Engineer: The target is a nucleotidyltransferase domain-containing protein from Bacteroidota.

Target sequence: MDTATREYLLAKKEKVSKQFKKVMQELYGERLAKVILYGSYARGDFHEESDIDFLVVLNDESINTFREVKFVNEQINKIVLEWSMAISFVPMNIKRFEKAKTPLLHFIRKEGKIL

Starting nanobody, numbered sequentially along the chain: QVQLVESGGGLVQAGGSLRLSCAASGNTYLIDSMGWYRQTPGSQRELVATIDMSGGDYAGNTNYVDSVKGRFTISGDNAKNTVYLQMSSLKPEDTAVYYCNLLPGNLAQFKFQAYWGQGTQVTVSS

The predicted pose of the binder on its target:
């Protein structure tokens, strides 16, 4: 990937991340604990077809993932349509975020960027 | 991967009509919505119309920007993965490149992504 394309994608990533956090705050309010950028955009090894990976940590004791996807669907699609960037939305309750020992959470704790 | 092919654009006199079509092919197992956007040089893409094609509680629901209400009609054919825009009472301010878009369903992947066509020019002369 050439330098100009990389800089363009980094600029879009910054704007999308800011808007995504704002939308999560508006939708979730006090349920929202954290929004964490992870994956290739957090590491810097993204390519032109990479999605932007967001972990959304909720203060709930338990969540239903499909219900949360349906809940955010309209607002995340607005961001996707505006910026033409793919977004990965992964909701997780705070207990699992703090205690689970999965490979994904290992890398998020090491390389994730709290927004 | 999804490919979108628009057709039906062209030059038309004010007061005239055009019908745009957009067919989706490729990996189209689940569609949430399809729609039309338009853009003039130096401006951001503007929503024109959307239609819910998910087959859920809101299937067939449409949304329009105020400036086209009563003049434009969006319709969909889920069997053909195709969306149409019937444009009537056209005005010079409707001149733009019209883009088809598709939002896929994301139930299995948590991924939100839009697909866009190449665009078709609509020019409305006085």
């Amino acid at each position: 990937m050439d330098t100009a394309t990389r800089e363009y994608l980094l600029a879009k990533k910054e704007k999308v991340s800011k808007q995504f956090k704002k939308v999560m705050q508006e939708l979730y309010g006090e349920r929202l604990a954290k929004v964490i950028l992870y994956g290739s955009y957090a590491r810097g090894d993204f390519h032109e077809e990479s999605d932007i990976d967001f972990l959304v940590v909720l203060n709930d004791e338990s969540i239903n993932t499909f219900r949360e996807v349906k809940f955010v669907n309209e607002q995340i699609n607005k961001i996707v349509l505006e910026w033409s960037m793919a977004i990965s939305f992964v909701p997780m309750n705070i207990k699992r975020f703090e205690k689970a020992k999965t490979p994904l959470l290992h890398f998020i704790r090491k390389e994730g960027k709290i927004l | 991967q999804v490919q979108l092919v628009e057709s039906g654009g062209g030059l038309v006199q004010a007061g005239g009509s055009l019908r745009l079509s957009c067919a989706a092919s490729g990996n189209t197992y689940l569609i949430d919505s399809m729609g039309w956007y338009r853009q003039t040089p130096g401006s951001q893409r503007e929503l024109v119309a959307t239609i819910d094609m998910s087959g859920g509680d809101y299937a067939g629901n449409t949304n329009y920007v105020d400036s086209v209400k009563g003049r434009f009609t969006i319709s969909g054919d889920n069997a053909k993965n195709t969306v149409y825009l019937q444009m009537s009472s056209l005005k010079p301010e409707d001149t733009a490149v019209y883009y088809c878009n598709l939002l896929p369903g994301n139930l299995a992947q948590f991924k939100f992504q839009a697909y866009w066509g190449q665009g078709t020019q609509v020019t409305v002369s006085s």

Analyst: All structures and binding effects here are computed predictions, not laboratory measurements.

Engineer: The binder's D32, in CDR1, grazes target N73 and N77. Is D32Y predicted to strengthen or weaken binding?

Analyst: It's predicted to weaken it, so the starting design remains the current lead. No reliable pose emerges, though a bulky ring may fit poorly beside these asparagines.

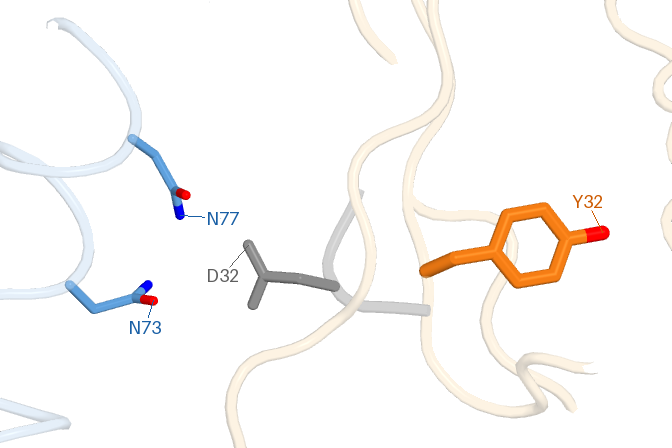
D32Y near target N73 and N77, with the old side chain gray, the new one orange and target residues blue. Throughout, dashed lines are the polar contacts of just the one model drawn; a bond that most other predictions lack is treated as absent in the text.

Engineer: Take D32Q with F110L and K111R in CDR3. F110 rests on target T65 and V69, its backbone hydrogen-bonded to F89's, and K111 touches target D51. Is predicted binding preserved?

Analyst: Preserved and improved, by prediction, making this the current lead. Q32 hydrogen-bonds to N73 and R111 forms a salt bridge with D51, while L110 gives up the ring's packing but keeps the backbone bond. The new polar pairings may help, but no mutation can be credited alone.

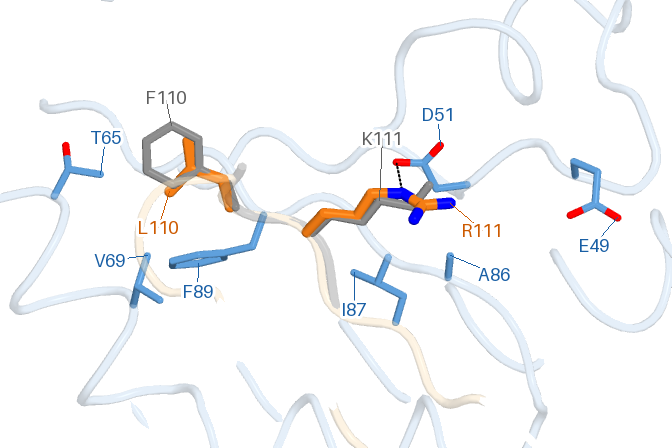
F110L and K111R with target D51, T65, V69 and F89.

Engineer: The binder's A114, in CDR3, touches target L81. Is A114V expected to increase affinity?

Analyst: Yes, an increase is expected, and V114 is carried forward. It reaches both V80 and L81, probably covering that hydrophobic patch more fully. Binder Q32 also gains a hydrogen bond to target N77, and binder N106 one to N73.

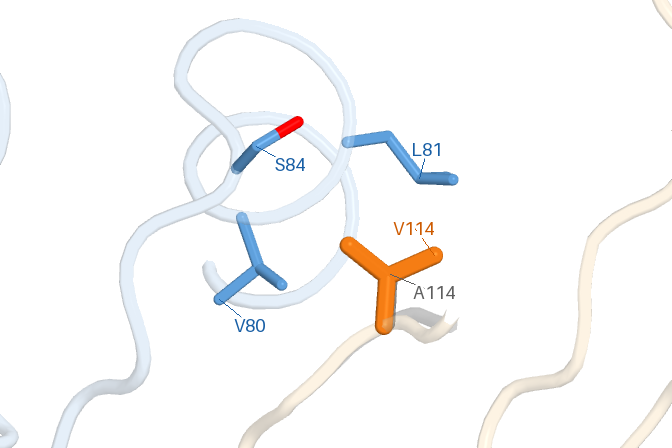
A114V with target V80 and L81.

Engineer: Consider L103T, R111K and F112E, all in CDR3. L103 lies against target N77 and L81, and R111 pairs with D51. F112 contacts N73, I76 and F89 and bonds to I87's backbone. Is this mutant expected to bind less well than the current lead?

Analyst: Yes, much weaker binding is predicted, with no dependable pose. Burying glutamate among hydrophobic residues is a plausible cause, but the mutations aren't separated.

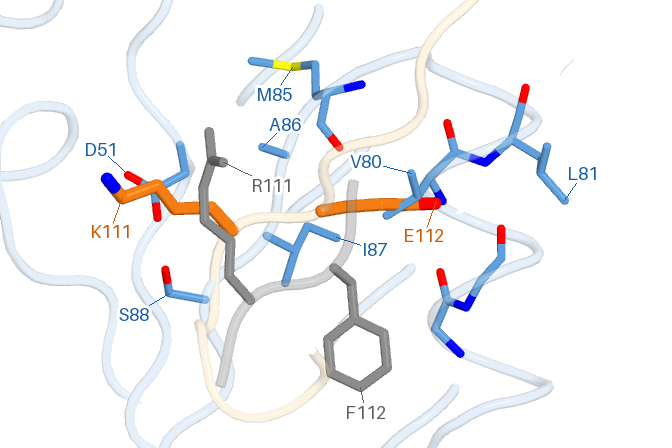
F112E and R111K overlaid on the earlier design's pose, near target D51, I76 and I87.

Engineer: The binder's G105, in CDR3, has no stable target contact. After G105F, how well is it predicted to bind?

Analyst: Probably far better, and this becomes the current lead. F105 settles on target V69, and binder I31 now meets F66, V69 and K70. The hydrogen bonds from Q32 and N106 disappear, so the added nonpolar packing apparently outweighs them.

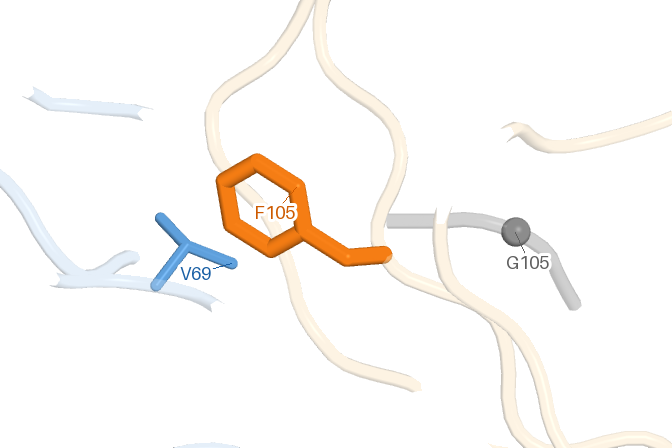
G105F beside target V69.

Engineer: Is L103S, at the binder leucine resting on target N77 and L81, predicted to strengthen or weaken binding?

Analyst: It's predicted to weaken it greatly. Serine only brushes those residues, and binder Q113 loses target A86. A small polar side chain likely leaves leucine's space unfilled.

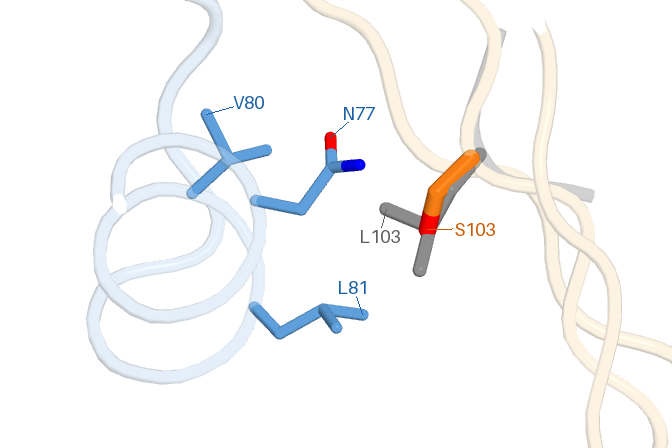
L103S with target N77, V80 and L81.

Engineer: The binder's I31, in CDR1, contacts target F66, V69 and K70. Is predicted binding preserved with I31V?

Analyst: Yes, it's predicted to be essentially preserved, and the current lead stays. Valine keeps V69 and trades F66 and K70 for N73, suggesting that a slightly smaller branched side chain can serve here.

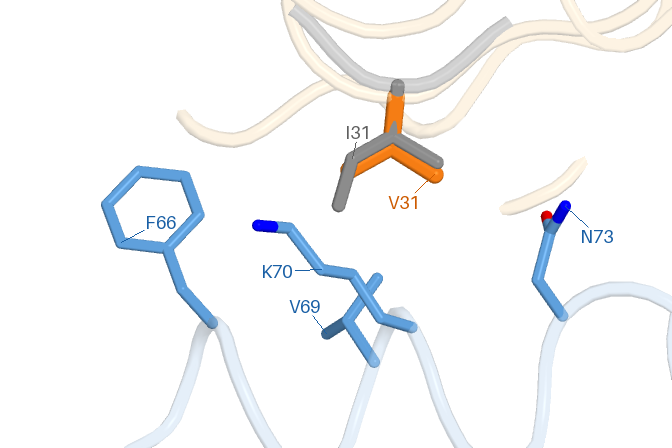
I31V with target F66, V69, K70 and N73.

Engineer: The binder's F105 sits on target V69. Is F105I expected to increase affinity?

Analyst: No, a large decrease is expected, and the pose becomes uncertain. Isoleucine is hydrophobic too, so the ring's reach or flat shape may be what matters.

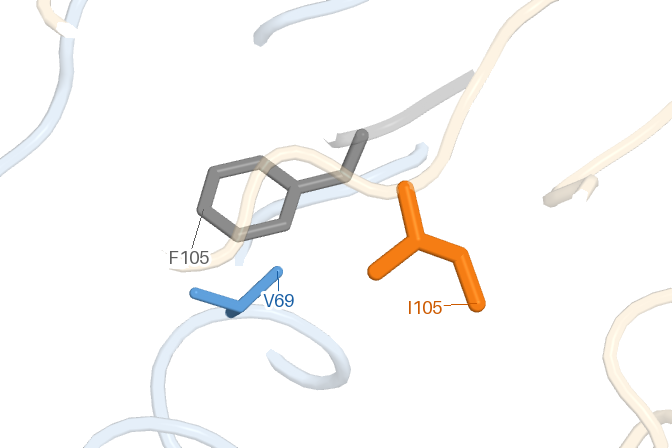
F105I overlaid on the earlier design's pose, beside target V69.

Engineer: Now Y58R, L103Y and F112V. The binder's Y58, in CDR2, has no consistent contact, and L103 touches target N77 and L81. F112 nestles among V69, V72, N73, I76 and F89. Is this mutant expected to bind less well?

Analyst: Yes, far weaker binding is predicted. Valine might underfill the pocket around F112, but with combined mutations and no trustworthy pose, the cause stays open.

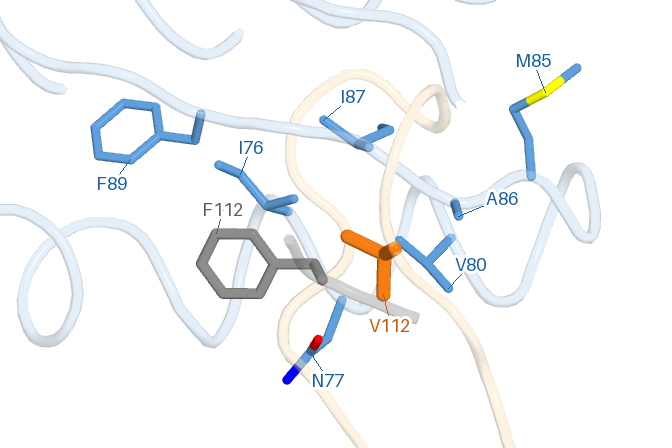
F112V overlaid on the earlier design's pose, near target I76, I87 and F89.

Engineer: F112Y adds just a hydroxyl to the binder ring in that pocket. How well is this mutant predicted to bind?

Analyst: Probably much less well. Tyrosine keeps the backbone bond to target I87, hydrogen-bonds to N73 and touches N77, but leaves V69, V72 and F89. Accommodating the hydroxyl seems to pull the ring from its hydrophobic seat.

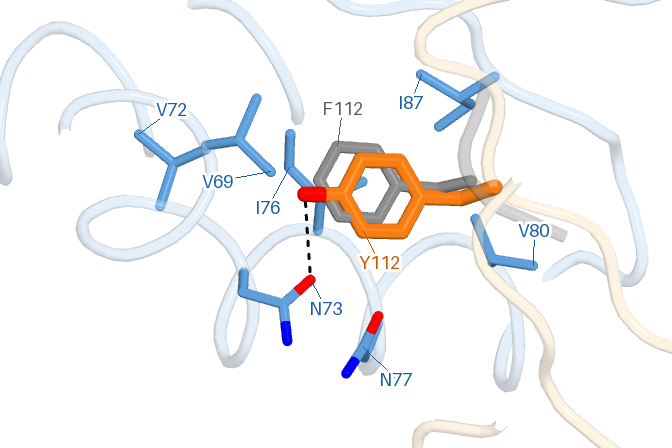
F112Y with target V69, V72, N73, I76 and N77.

Engineer: Is F105L, replacing the binder's ring on target V69, predicted to strengthen or weaken binding?

Analyst: It's predicted to weaken it sharply. Leucine finds no lasting contact and binder I31 loses its packing, although framework W116 gains a hydrogen bond to target S84. The ring may both touch the target and help position CDR1.

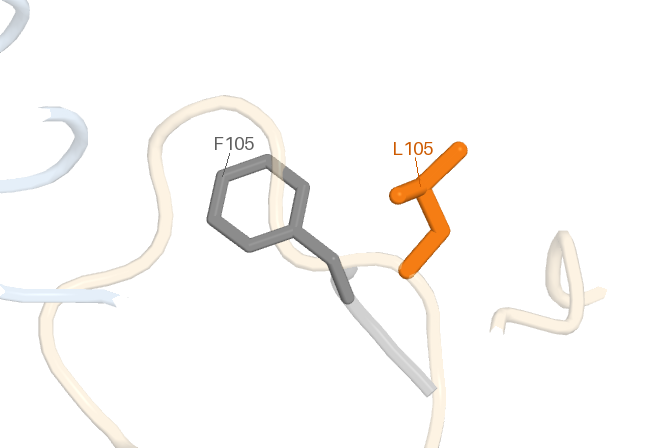
F105L, with the earlier binder overlaid on the new pose and no target residue close enough to draw.

Engineer: What about F112W, where the binder's phenylalanine contacts target V69, V72, N73, I76 and F89? Is predicted binding preserved?

Analyst: No, it's predicted to be greatly reduced. Tryptophan retains much of the packing and hydrogen-bonds to N73 and N77, but loses V69. Binder R111 and Q113 leave A86, and V114 leaves V80. Despite new contacts elsewhere, the larger ring appears to unsettle its neighbors.

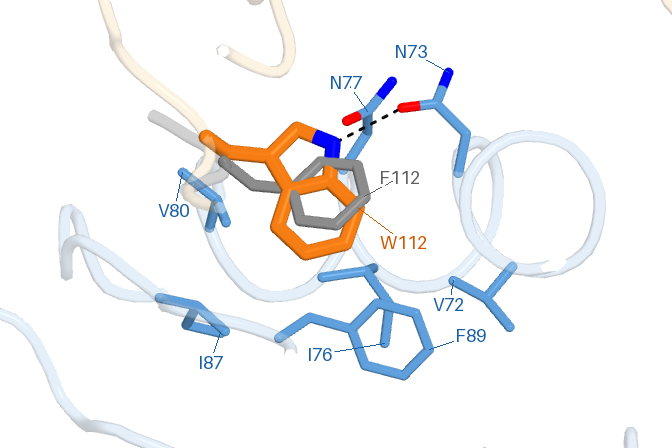
F112W with target V72, N73, I76, N77 and F89.

Engineer: Take L30V, L103F and F105L. The binder's L30, in CDR1, skims target F66, L103 touches N77 and L81, and F105 touches V69. Is affinity expected to increase?

Analyst: No, a steep decrease is expected. F103 keeps leucine's partners, but neither V30 nor L105 holds a contact, and I31 again loses its packing. F105L alone is similarly damaging, so it could account for this.

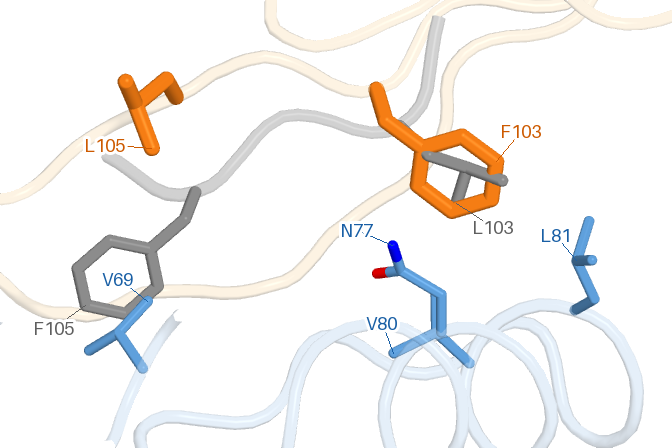
L103F and F105L with target V69, N77 and L81.

Engineer: The binder's I31 meets target F66, V69 and K70. Is the I31Y mutant expected to bind less well than the current lead?

Analyst: Yes, weaker binding is predicted. Tyrosine keeps F66 and K70 but misses V69. Isoleucine and valine both reach V69, so that may be the important contact.

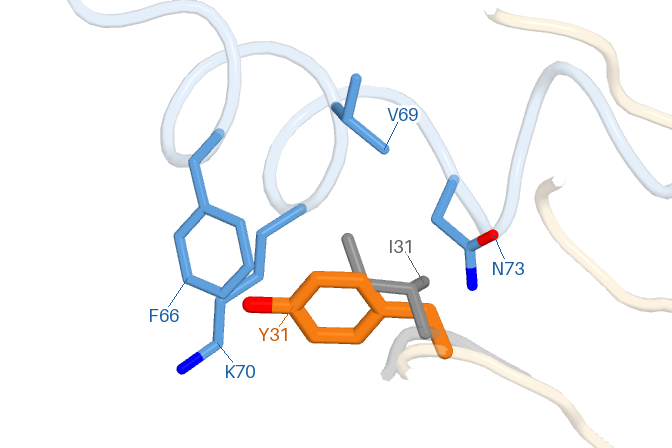
I31Y with target F66, V69, K70 and N73.

Engineer: Consider L103F, L110Y and F112Y. The binder's L103 lies on target N77 and L81, L110 touches V90 and bonds to F89's backbone, and F112 fills its pocket. How well is this mutant predicted to bind?

Analyst: Probably far less well. Y110 adds contacts with T65 and S88, but F103 loses L81. Y112 hydrogen-bonds to V69's backbone and loses the bond to I87. F112Y is costly alone, so the other mutations can't be judged.

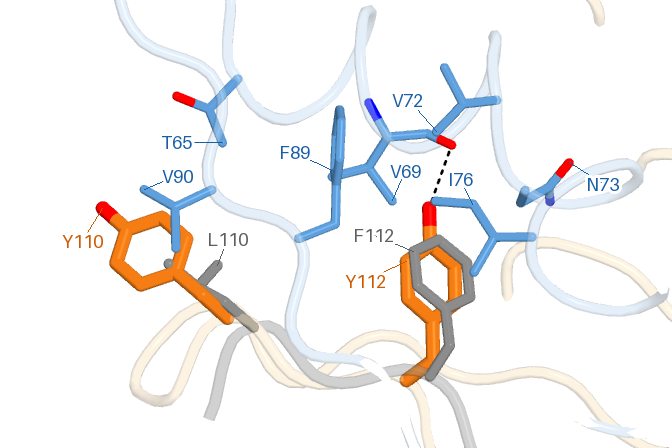
F112Y and L110Y with target T65, V69, N73, I76, F89 and V90.

Engineer: Which design is best overall?

Analyst: The one carrying D32Q, G105F, F110L, K111R and A114V. It has a confidently modelled interface and is predicted to bind far better than the start.

Final sequence: QVQLVESGGGLVQAGGSLRLSCAASGNTYLIQSMGWYRQTPGSQRELVATIDMSGGDYAGNTNYVDSVKGRFTISGDNAKNTVYLQMSSLKPEDTAVYYCNLLPFNLAQLRFQVYWGQGTQVTVSS

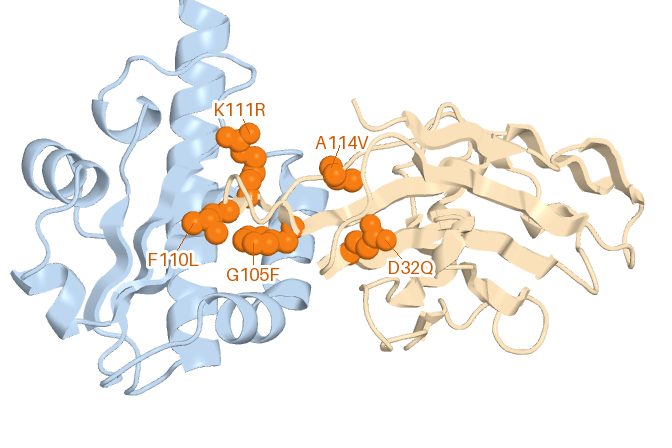
The final complex, with the target pale blue, the binder pale orange and side chains that differ from the start as orange spheres.

Engineer: What does this target want from a binder?

Analyst: The predictions favor closely fitted hydrophobic side chains, mostly from CDR3. They favor phenylalanine at binder 112, among target V69, V72, I76 and F89, and at 105, against V69. Binder 31 suits isoleucine or valine, also on V69, while L103, V114 and framework W116 cover target L81. The backbones of 110 and 112 pair with target F89 and I87, and R111 makes a salt bridge with D51, though its separate value is untested.

The predictions argue against tyrosine or tryptophan at 112, leucine or isoleucine at 105, serine at 103, and tyrosine at 31 or 32. Extra hydrogen bonds don't appear to repay disturbed hydrophobic packing.